Client: What is the target?

Consultant: An archaeal HicB family antitoxin from a type II toxin-antitoxin system, possibly just one domain of it. The site spans several strands, their neighbouring loops and one face of a helix.

Client: The target sequence is: MVRCIYAYTVEKLYDNYIVYFPDVNGCEAIIPSKFDILGVASTILGDHLSYLLKSNTQIPNPKYKPRPKTLDNIVDITFD

The starting antibody Fv is: VH: QVQLQQSGAELAKPGASVNLSCKASGYNFFTYMIHWVKQRPGQGLEWIGYILPIFGETSYNQQFKDKATLTADKSSSTAYMQLSRLTYEDSSVYYCARTRIVREDRSAVIDVWGTGTTVTVSS VL: DVLMTQIPLSLPVSLGDQASISCRSSQNLLDSNGDDEVEWYLQKPGQSPKLLIYKSSKRASGVPDRFSGSGSGTDFTLKISRVEAEDLGVYYCFQGLHLPYTFGSGTKLEIK

Predicted complex (target, then binder):
Amino acid sequence: MVRCIYAYTVEKLYDNYIVYFPDVNGCEAIIPSKFDILGVASTILGDHLSYLLKSNTQIPNPKYKPRPKTLDNIVDITFD
Amino acid sequence: QVQLQQSGAELAKPGASVNLSCKASGYNFFTYMIHWVKQRPGQGLEWIGYILPIFGETSYNQQFKDKATLTADKSSSTAYMQLSRLTYEDSSVYYCARTRIVREDRSAVIDVWGTGTTVTVSS
Amino acid sequence: DVLMTQIPLSLPVSLGDQASISCRSSQNLLDSNGDDEVEWYLQKPGQSPKLLIYKSSKRASGVPDRFSGSGSGTDFTLKISRVEAEDLGVYYCFQGLHLPYTFGSGTKLEIK
């Protein structure tokens, strides 16, 4: 069991959000505002990390911290 | 390389419908917006709407909400626009274009445009 | 809808001239992050539009440094410091902040 904590950034695009993980290249999406940002961010991160493991690619080290007073947040993820 | 390859020219009669395709390659098709844009011969660009393929969510310019229907297909990485109840005013080149995330600038931009599809409505 | 007014509609130049194209919006285009959501595109004859500038002043990858964008709020300018033959075509400003998204009417850059 491996536990990782990655931050994501959120930028507003009118009725959508731009969400990406600064430490995880290619892990990003545009999310309609009616969806739960944390839920979708957790899903895209989980999918991306699972792909990296199956391809024997090294899991990136988390370094980025959420910006204060923004919609930035973390995903605390555990996977087998 | 990122590419948006659009379907070939369409010749249609007034009152008919056409379905235009936009096949994406070289990137993760589902996580980015696909915009559709109209350009009448010798004229400027009009934004039709966008689709978020992963969710099927759409936003339409009100002028086109009864004219255009946007869909996307995951299995073929293809976005579609159906134009209905065609009139001579619908004769145009139609582009698809994708929105890209520019992480350095925390922004989203339309950076890649498709090849365009010419629709000609004629008796 | 946000009206994007481009001036001039036609801009005849000689090669090597400086060119300046104005775009004025009917609404403020400053987003909540302090960035102006304005893009500039070039459409060469027979081609699809190509991104030049985003966020009013940032050059897209591969765009020569003779292109520069400036402005804030409602008034935006695209400048070409030394026009080359490959720069000829129609230039469009675009706002991506307010739905529906809108383009300017276009400015045709052409040889005198």

Consultant: Binder residues carry HC or LC for heavy or light chain, numbered sequentially along each; unprefixed residues are the target's. Every structure and outcome here is a prediction, with no measured affinity behind it. The best design so far is the reference.

Client: HC Phe30 has no steady contact, while HC Phe55 rests on Pro32, Phe35 and Val40. Is HC Phe30→Ser/HC Phe55→Leu better, worse or the same?

Consultant: Far better, by prediction, and it becomes the reference. The pose shifts: HC Ser30 hydrogen-bonds to Asp47, HC Leu55 meets Ile31, Phe35 and Val40, and HC Asn28 engages Asp47, His48 and Tyr51. This new hold on the helix may explain the gain, though either swap could be responsible.

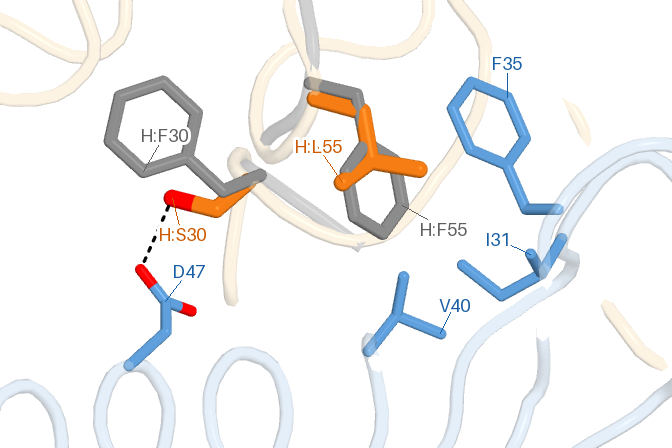
HC Phe30→Ser/HC Phe55→Leu near Ile31, Phe35, Val40 and Asp47, with the old binder overlaid on the new pose, old side chains gray, new ones orange and target residues blue. Each close-up shows one of several predicted models, with close polar atoms joined by dashes; the discussion ignores those that don't recur across predictions.

Client: HC Ile54 lies against Thr43, Ile44 and Asp47, and LC Leu97 against Tyr14. Does HC Ile54→Ala/LC Leu97→Phe improve or worsen binding?

Consultant: It worsens predicted binding greatly. LC Phe97 keeps Tyr14, but HC Ala54 only grazes Thr43, and HC Asn28 loses its bond to Asp47. Alanine is probably too short to cover the helix.

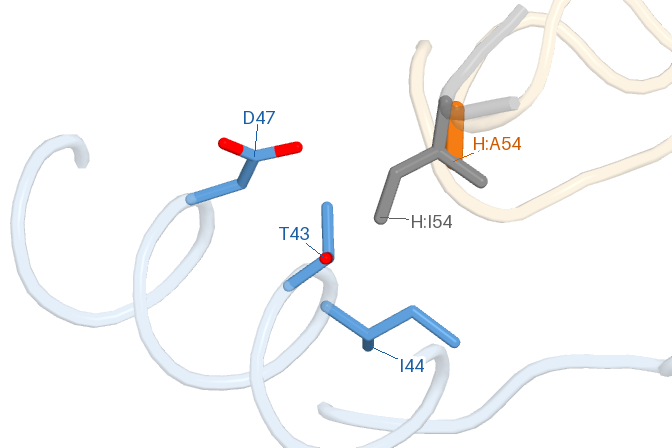
HC Ile54→Ala beside Thr43, Ile44 and Asp47.

Client: HC Thr99 and HC Ala108, in CDR-H3, both touch Ile30. Does the HC Thr99→Glu/HC Ala108→Met mutant bind more tightly?

Consultant: No, predicted binding is essentially unchanged, so the reference stays. Both keep Ile30, and HC Met108 adds Leu13, Asn16 and Ile18. Glutamate beside a hydrophobic residue might offset that extra packing.

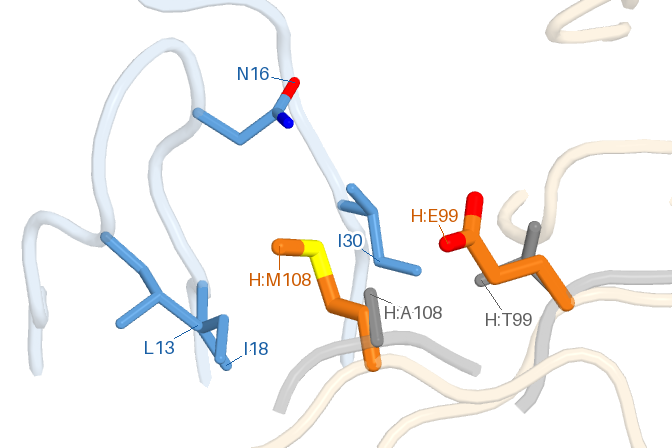
HC Thr99→Glu/HC Ala108→Met with Leu13, Asn16, Ile18 and Ile30.

Client: HC Met33 contacts Pro32; HC Arg103 lies on Tyr20 and forms a salt bridge with Glu28. What happens to affinity with HC Met33→Val/HC Arg103→Trp?

Consultant: Computed affinity falls sharply. HC Val33 scarcely reaches Ile30, and HC Trp103 keeps Tyr20 without the salt bridge. Thinner packing at HC 33 or the bulky ring could be to blame.

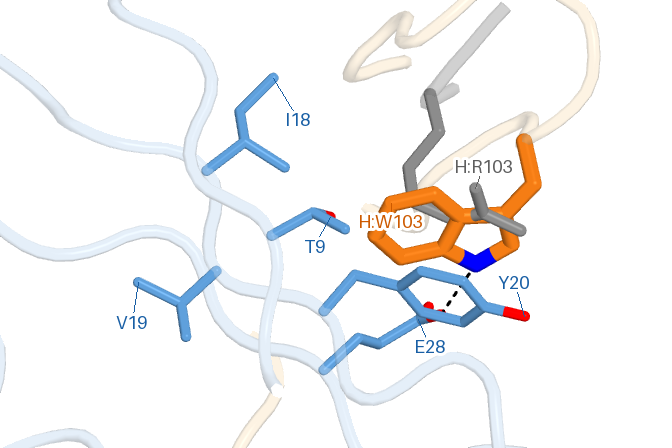
HC Arg103→Trp near Ile18, Tyr20 and Glu28.

Client: HC Glu57 pairs with Lys34 and touches Phe35, and HC Thr99 sits on Ile30. How does HC Glu57→Tyr/HC Thr99→Leu compare with the reference?

Consultant: It outperforms the reference in the predictions and replaces it. HC Tyr57 spreads over Pro32, Lys34 and Phe35, while HC Leu99 stays on Ile30. Hydrophobic coverage from the pair seems to outweigh the lost salt bridge.

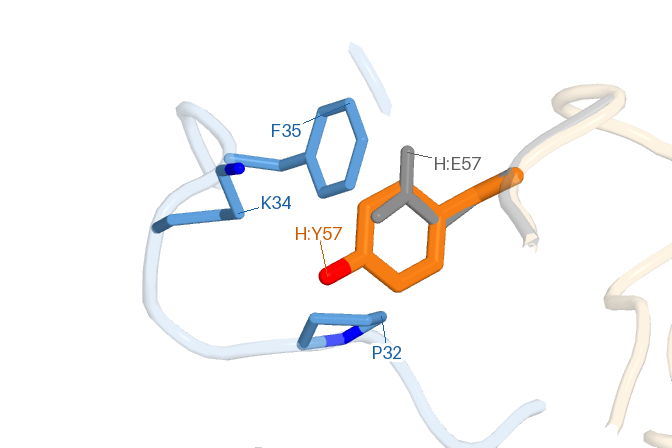
HC Glu57→Tyr against Pro32, Lys34 and Phe35.

Client: In CDR-H1, HC Ser30 hydrogen-bonds to Asp47, HC Thr31 to the Glu28 backbone, and HC Met33 touches Ile30 and Pro32. Does HC Ser30→Asn/HC Thr31→Ile/HC Met33→His hold on more tightly?

Consultant: Seemingly yes, as modelled, making it the new reference. HC Asn30 both bonds to and rests on Asp47. HC Ile31 nestles among Cys27, Ile44, Asp47 and His48, and HC His33 hydrogen-bonds to the Ile30 backbone. Filling the space between strand and helix while satisfying a backbone group plausibly helps, but the credit cannot be divided.

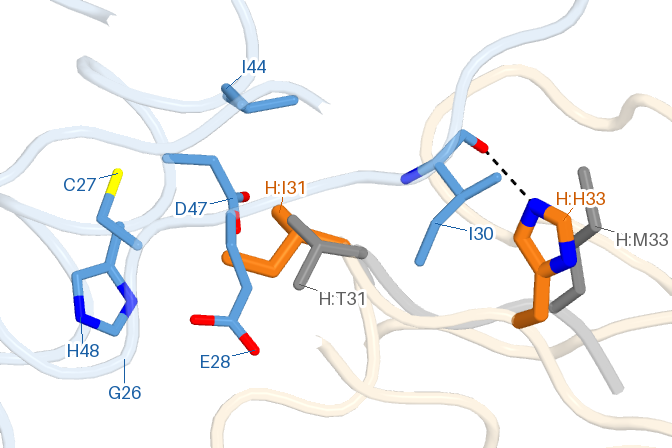
HC Thr31→Ile/HC Met33→His among Cys27, Glu28, Ile30, Ile44, Asp47 and His48.

Client: The HC Tyr27 backbone bonds to Tyr51, and HC Asn30 to Asp47. Is HC Tyr27→Arg/HC Asn30→Tyr better, worse or the same?

Consultant: Far worse, by prediction. HC Arg27 reaches Tyr51 and the Asp47 backbone, and HC Tyr30 still bonds to Asp47. However, the pose moves and HC Asn28 loses Asp47, His48 and Tyr51, suggesting the new side chains unseat the loop.

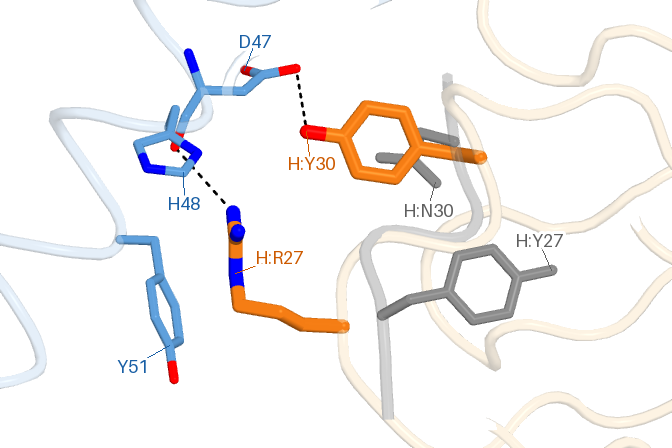
HC Tyr27→Arg/HC Asn30→Tyr near Asp47, His48 and Tyr51, with the old binder overlaid on the new pose.

Client: HC Asn28 holds those helix residues, HC Leu55 covers Phe35 and Val40, and HC Arg106 binds Thr9 and Glu11 near Arg67. Does HC Asn28→Phe/HC Leu55→Glu/HC Arg106→Lys improve or worsen binding?

Consultant: It worsens predicted binding severely. No reliable pose emerges, so new contacts are unknown. Phenylalanine cannot make asparagine's side-chain hydrogen bonds, and glutamate ill suits a hydrophobic patch, but these are only suspicions.

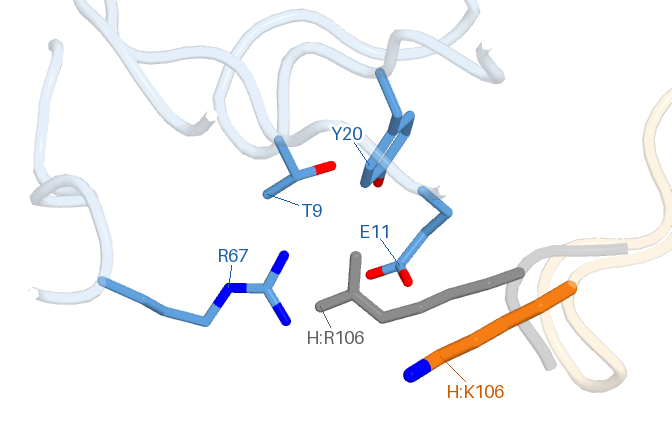
HC Arg106→Lys with Thr9, Glu11, Tyr20 and Arg67.

Client: HC Leu52 just brushes Ile30, and HC Ala108 rests on it. Does HC Leu52→Pro/HC Ala108→Phe bind more tightly?

Consultant: No, modelled binding is much weaker. HC Pro52 grazes Pro32, and HC Phe108 reaches the residues methionine did. The pose shifts, and HC Ile31 loses Cys27, Ile44 and His48. Proline may distort CDR-H2, or the rigid ring may push the binder aside.

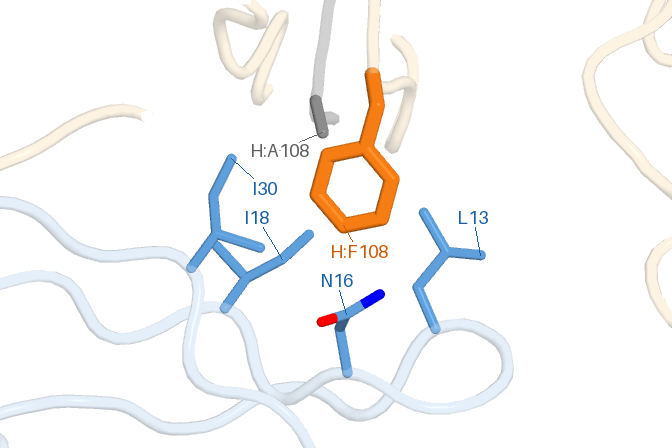
HC Ala108→Phe with Leu13, Asn16, Ile18 and Ile30.

Client: HC Tyr57 covers Pro32, Lys34 and Phe35, while HC Arg100 hardly meets Glu28 and Ile30. What happens to affinity with HC Tyr57→Ser/HC Arg100→Asp?

Consultant: Predicted affinity drops steeply. HC Ser57 retains only Phe35, and HC Asp100 puts negative charge near Glu28, to which HC Ile101 loses its backbone bond. Lost coverage and repulsion may both contribute.

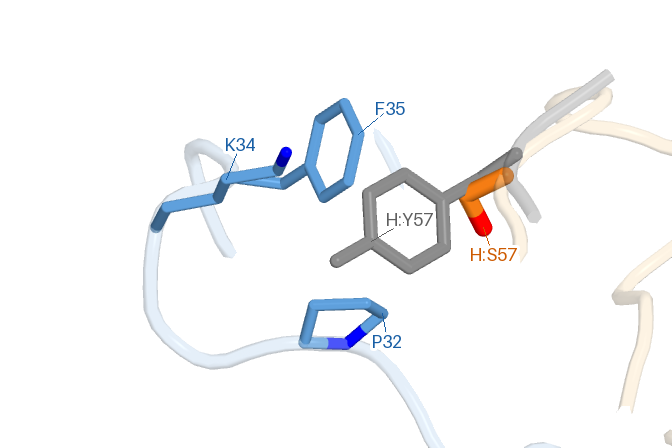
HC Tyr57→Ser beside Pro32, Lys34 and Phe35.

Client: HC Ile31 touches Cys27, Ile44, Asp47 and His48; HC Leu55 touches Phe35 and Val40. How does HC Ile31→Leu/HC Leu55→Lys compare?

Consultant: It falls short of the reference in the predictions. HC Leu31 keeps only Ile44 and His48, and HC Lys55 only Phe35. Isoleucine's branching probably fits better, and a charged tip seems ill matched to Val40.

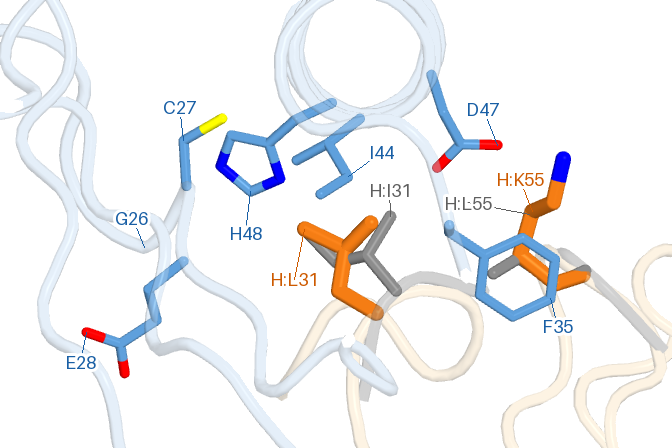
HC Ile31→Leu/HC Leu55→Lys near Cys27, Phe35, Ile44, Asp47 and His48.

Client: HC Tyr50 skims Asn16 and Pro32. HC Ile101 lies across Ile18, Tyr20, Glu28 and Ile30. Does HC Tyr50→Gln/HC Ile101→Met hold on more tightly?

Consultant: Seemingly not; its modelled grip loosens. HC Gln50 has no lasting contact, HC Met101 misses Ile30, and HC Arg103 loses backbone partners Phe21 and Val24. Flexible methionine may seat CDR-H3 less well on the strands.

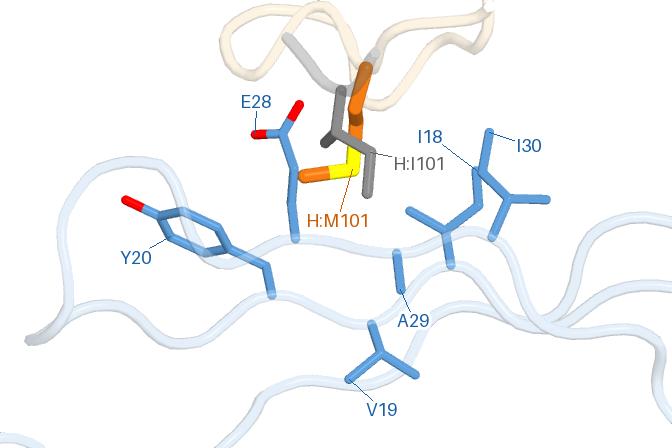
HC Ile101→Met over Ile18, Tyr20, Glu28 and Ile30.

Client: HC Arg103 binds Tyr20, Glu28 and the backbones of Phe21, Val24 and Cys27. HC Arg106 binds Thr9 and Glu11. Is HC Arg103→Val/HC Arg106→Tyr better, worse or the same?

Consultant: About the same, by prediction, and the reference stands. HC Val103 keeps just Tyr20. HC Tyr106 bonds to Thr9 and rests on Thr9, Glu11 and Ile18. Both salt bridges vanish, so either they add little, or new packing and relief from Arg67's like charge compensate.

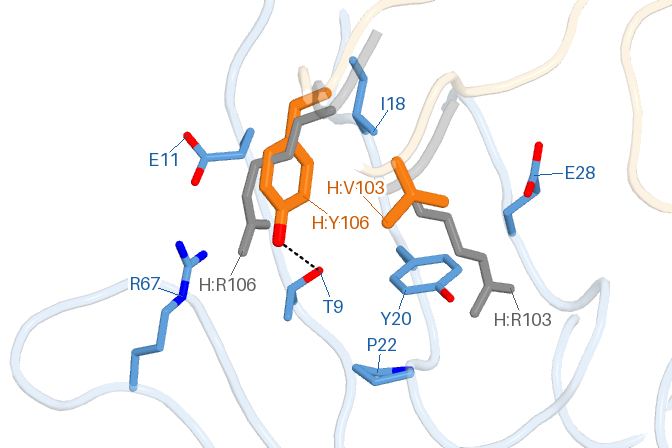
HC Arg103→Val/HC Arg106→Tyr near Thr9, Glu11, Ile18, Tyr20, Glu28 and Arg67.

Client: HC Ile54 contacts Thr43 and Asp47, HC Leu55 contacts Phe35 and Val40, and LC Ser32 grazes Lys12. Does HC Ile54→Phe/HC Leu55→Tyr/LC Ser32→Asp improve or worsen binding?

Consultant: It worsens computed binding considerably. HC Tyr55 keeps both partners, but HC Phe54 and LC Asp32 find none, and HC Asn28 lets go of the helix. Adjacent rings may be too bulky there.

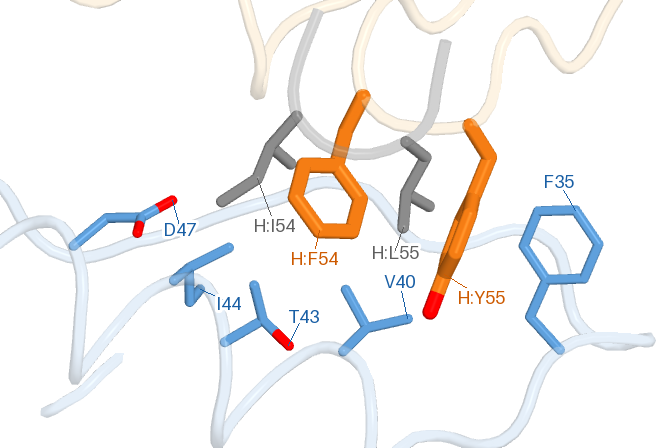
HC Ile54→Phe/HC Leu55→Tyr with Phe35, Val40, Thr43, Ile44 and Asp47.

Client: HC Arg103 has its network around Tyr20 and Glu28, and LC His98 bonds to and rests on Tyr14. Does HC Arg103→Ile/LC His98→Thr bind more tightly?

Consultant: No, predicted binding is essentially unchanged. HC Ile103 touches only Tyr20, and LC Thr98 hardly reaches Tyr14. The lost hydrogen bonds apparently matter little, perhaps because water can satisfy those groups. This also suggests the earlier tryptophan mutant suffered from more than a missing salt bridge.

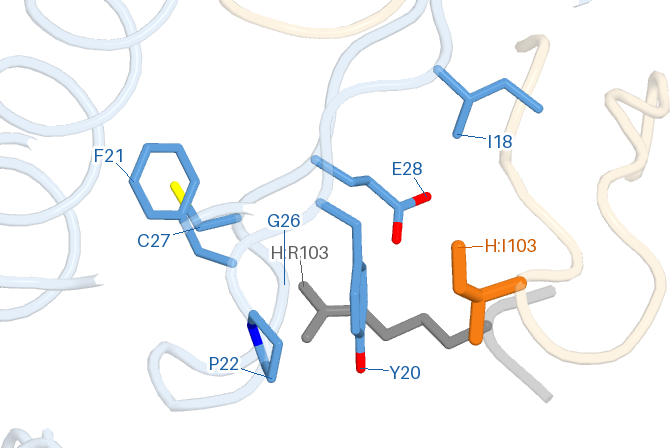
HC Arg103→Ile near Tyr20, Phe21, Cys27 and Glu28.

Client: Which design is best overall?

Consultant: The one carrying HC Phe30→Asn/HC Thr31→Ile/HC Met33→His/HC Phe55→Leu/HC Glu57→Tyr/HC Thr99→Leu. It has a confidently modelled interface and is predicted to bind far better than the start.

Its sequence is: VH: QVQLQQSGAELAKPGASVNLSCKASGYNFNIYHIHWVKQRPGQGLEWIGYILPILGYTSYNQQFKDKATLTADKSSSTAYMQLSRLTYEDSSVYYCARLRIVREDRSAVIDVWGTGTTVTVSS VL: DVLMTQIPLSLPVSLGDQASISCRSSQNLLDSNGDDEVEWYLQKPGQSPKLLIYKSSKRASGVPDRFSGSGSGTDFTLKISRVEAEDLGVYYCFQGLHLPYTFGSGTKLEIK

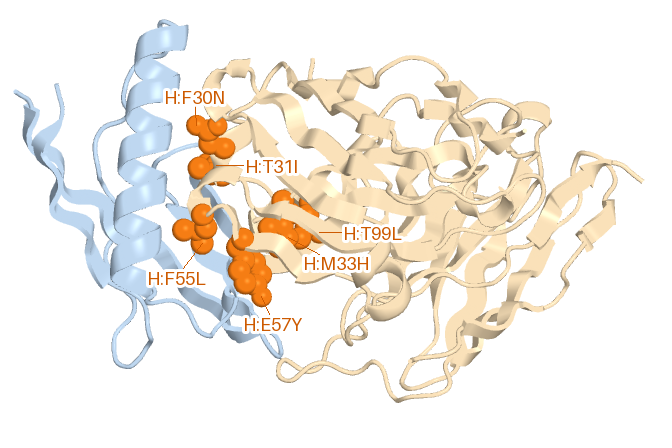
The whole final complex, with the target pale blue, the binder pale orange and side chains that differ from the start as orange spheres.

Client: What does this target want from a binder?

Consultant: The predictions favor a close fit to the helix: compact hydrogen-bonding side chains at HC 28 and HC 30 for Asp47 and His48, and isoleucine at HC 31 and HC 54. They favor leucine at HC 55 over Phe35 and Val40, and tyrosine at HC 57 across Pro32, Lys34 and Phe35. Around Ile30, they favor histidine at HC 33 to bond the backbone, with aliphatic residues at HC 99 and HC 101. The arginines at HC 103 and HC 106 look replaceable despite their many contacts.

Since swaps came in groups, individual assignments remain inferences. On that basis, avoid charge at HC 55, acid at HC 100 near Glu28, shrinking HC 54 or HC 57, and bulky rings or proline that could pull CDR-H1 off the helix.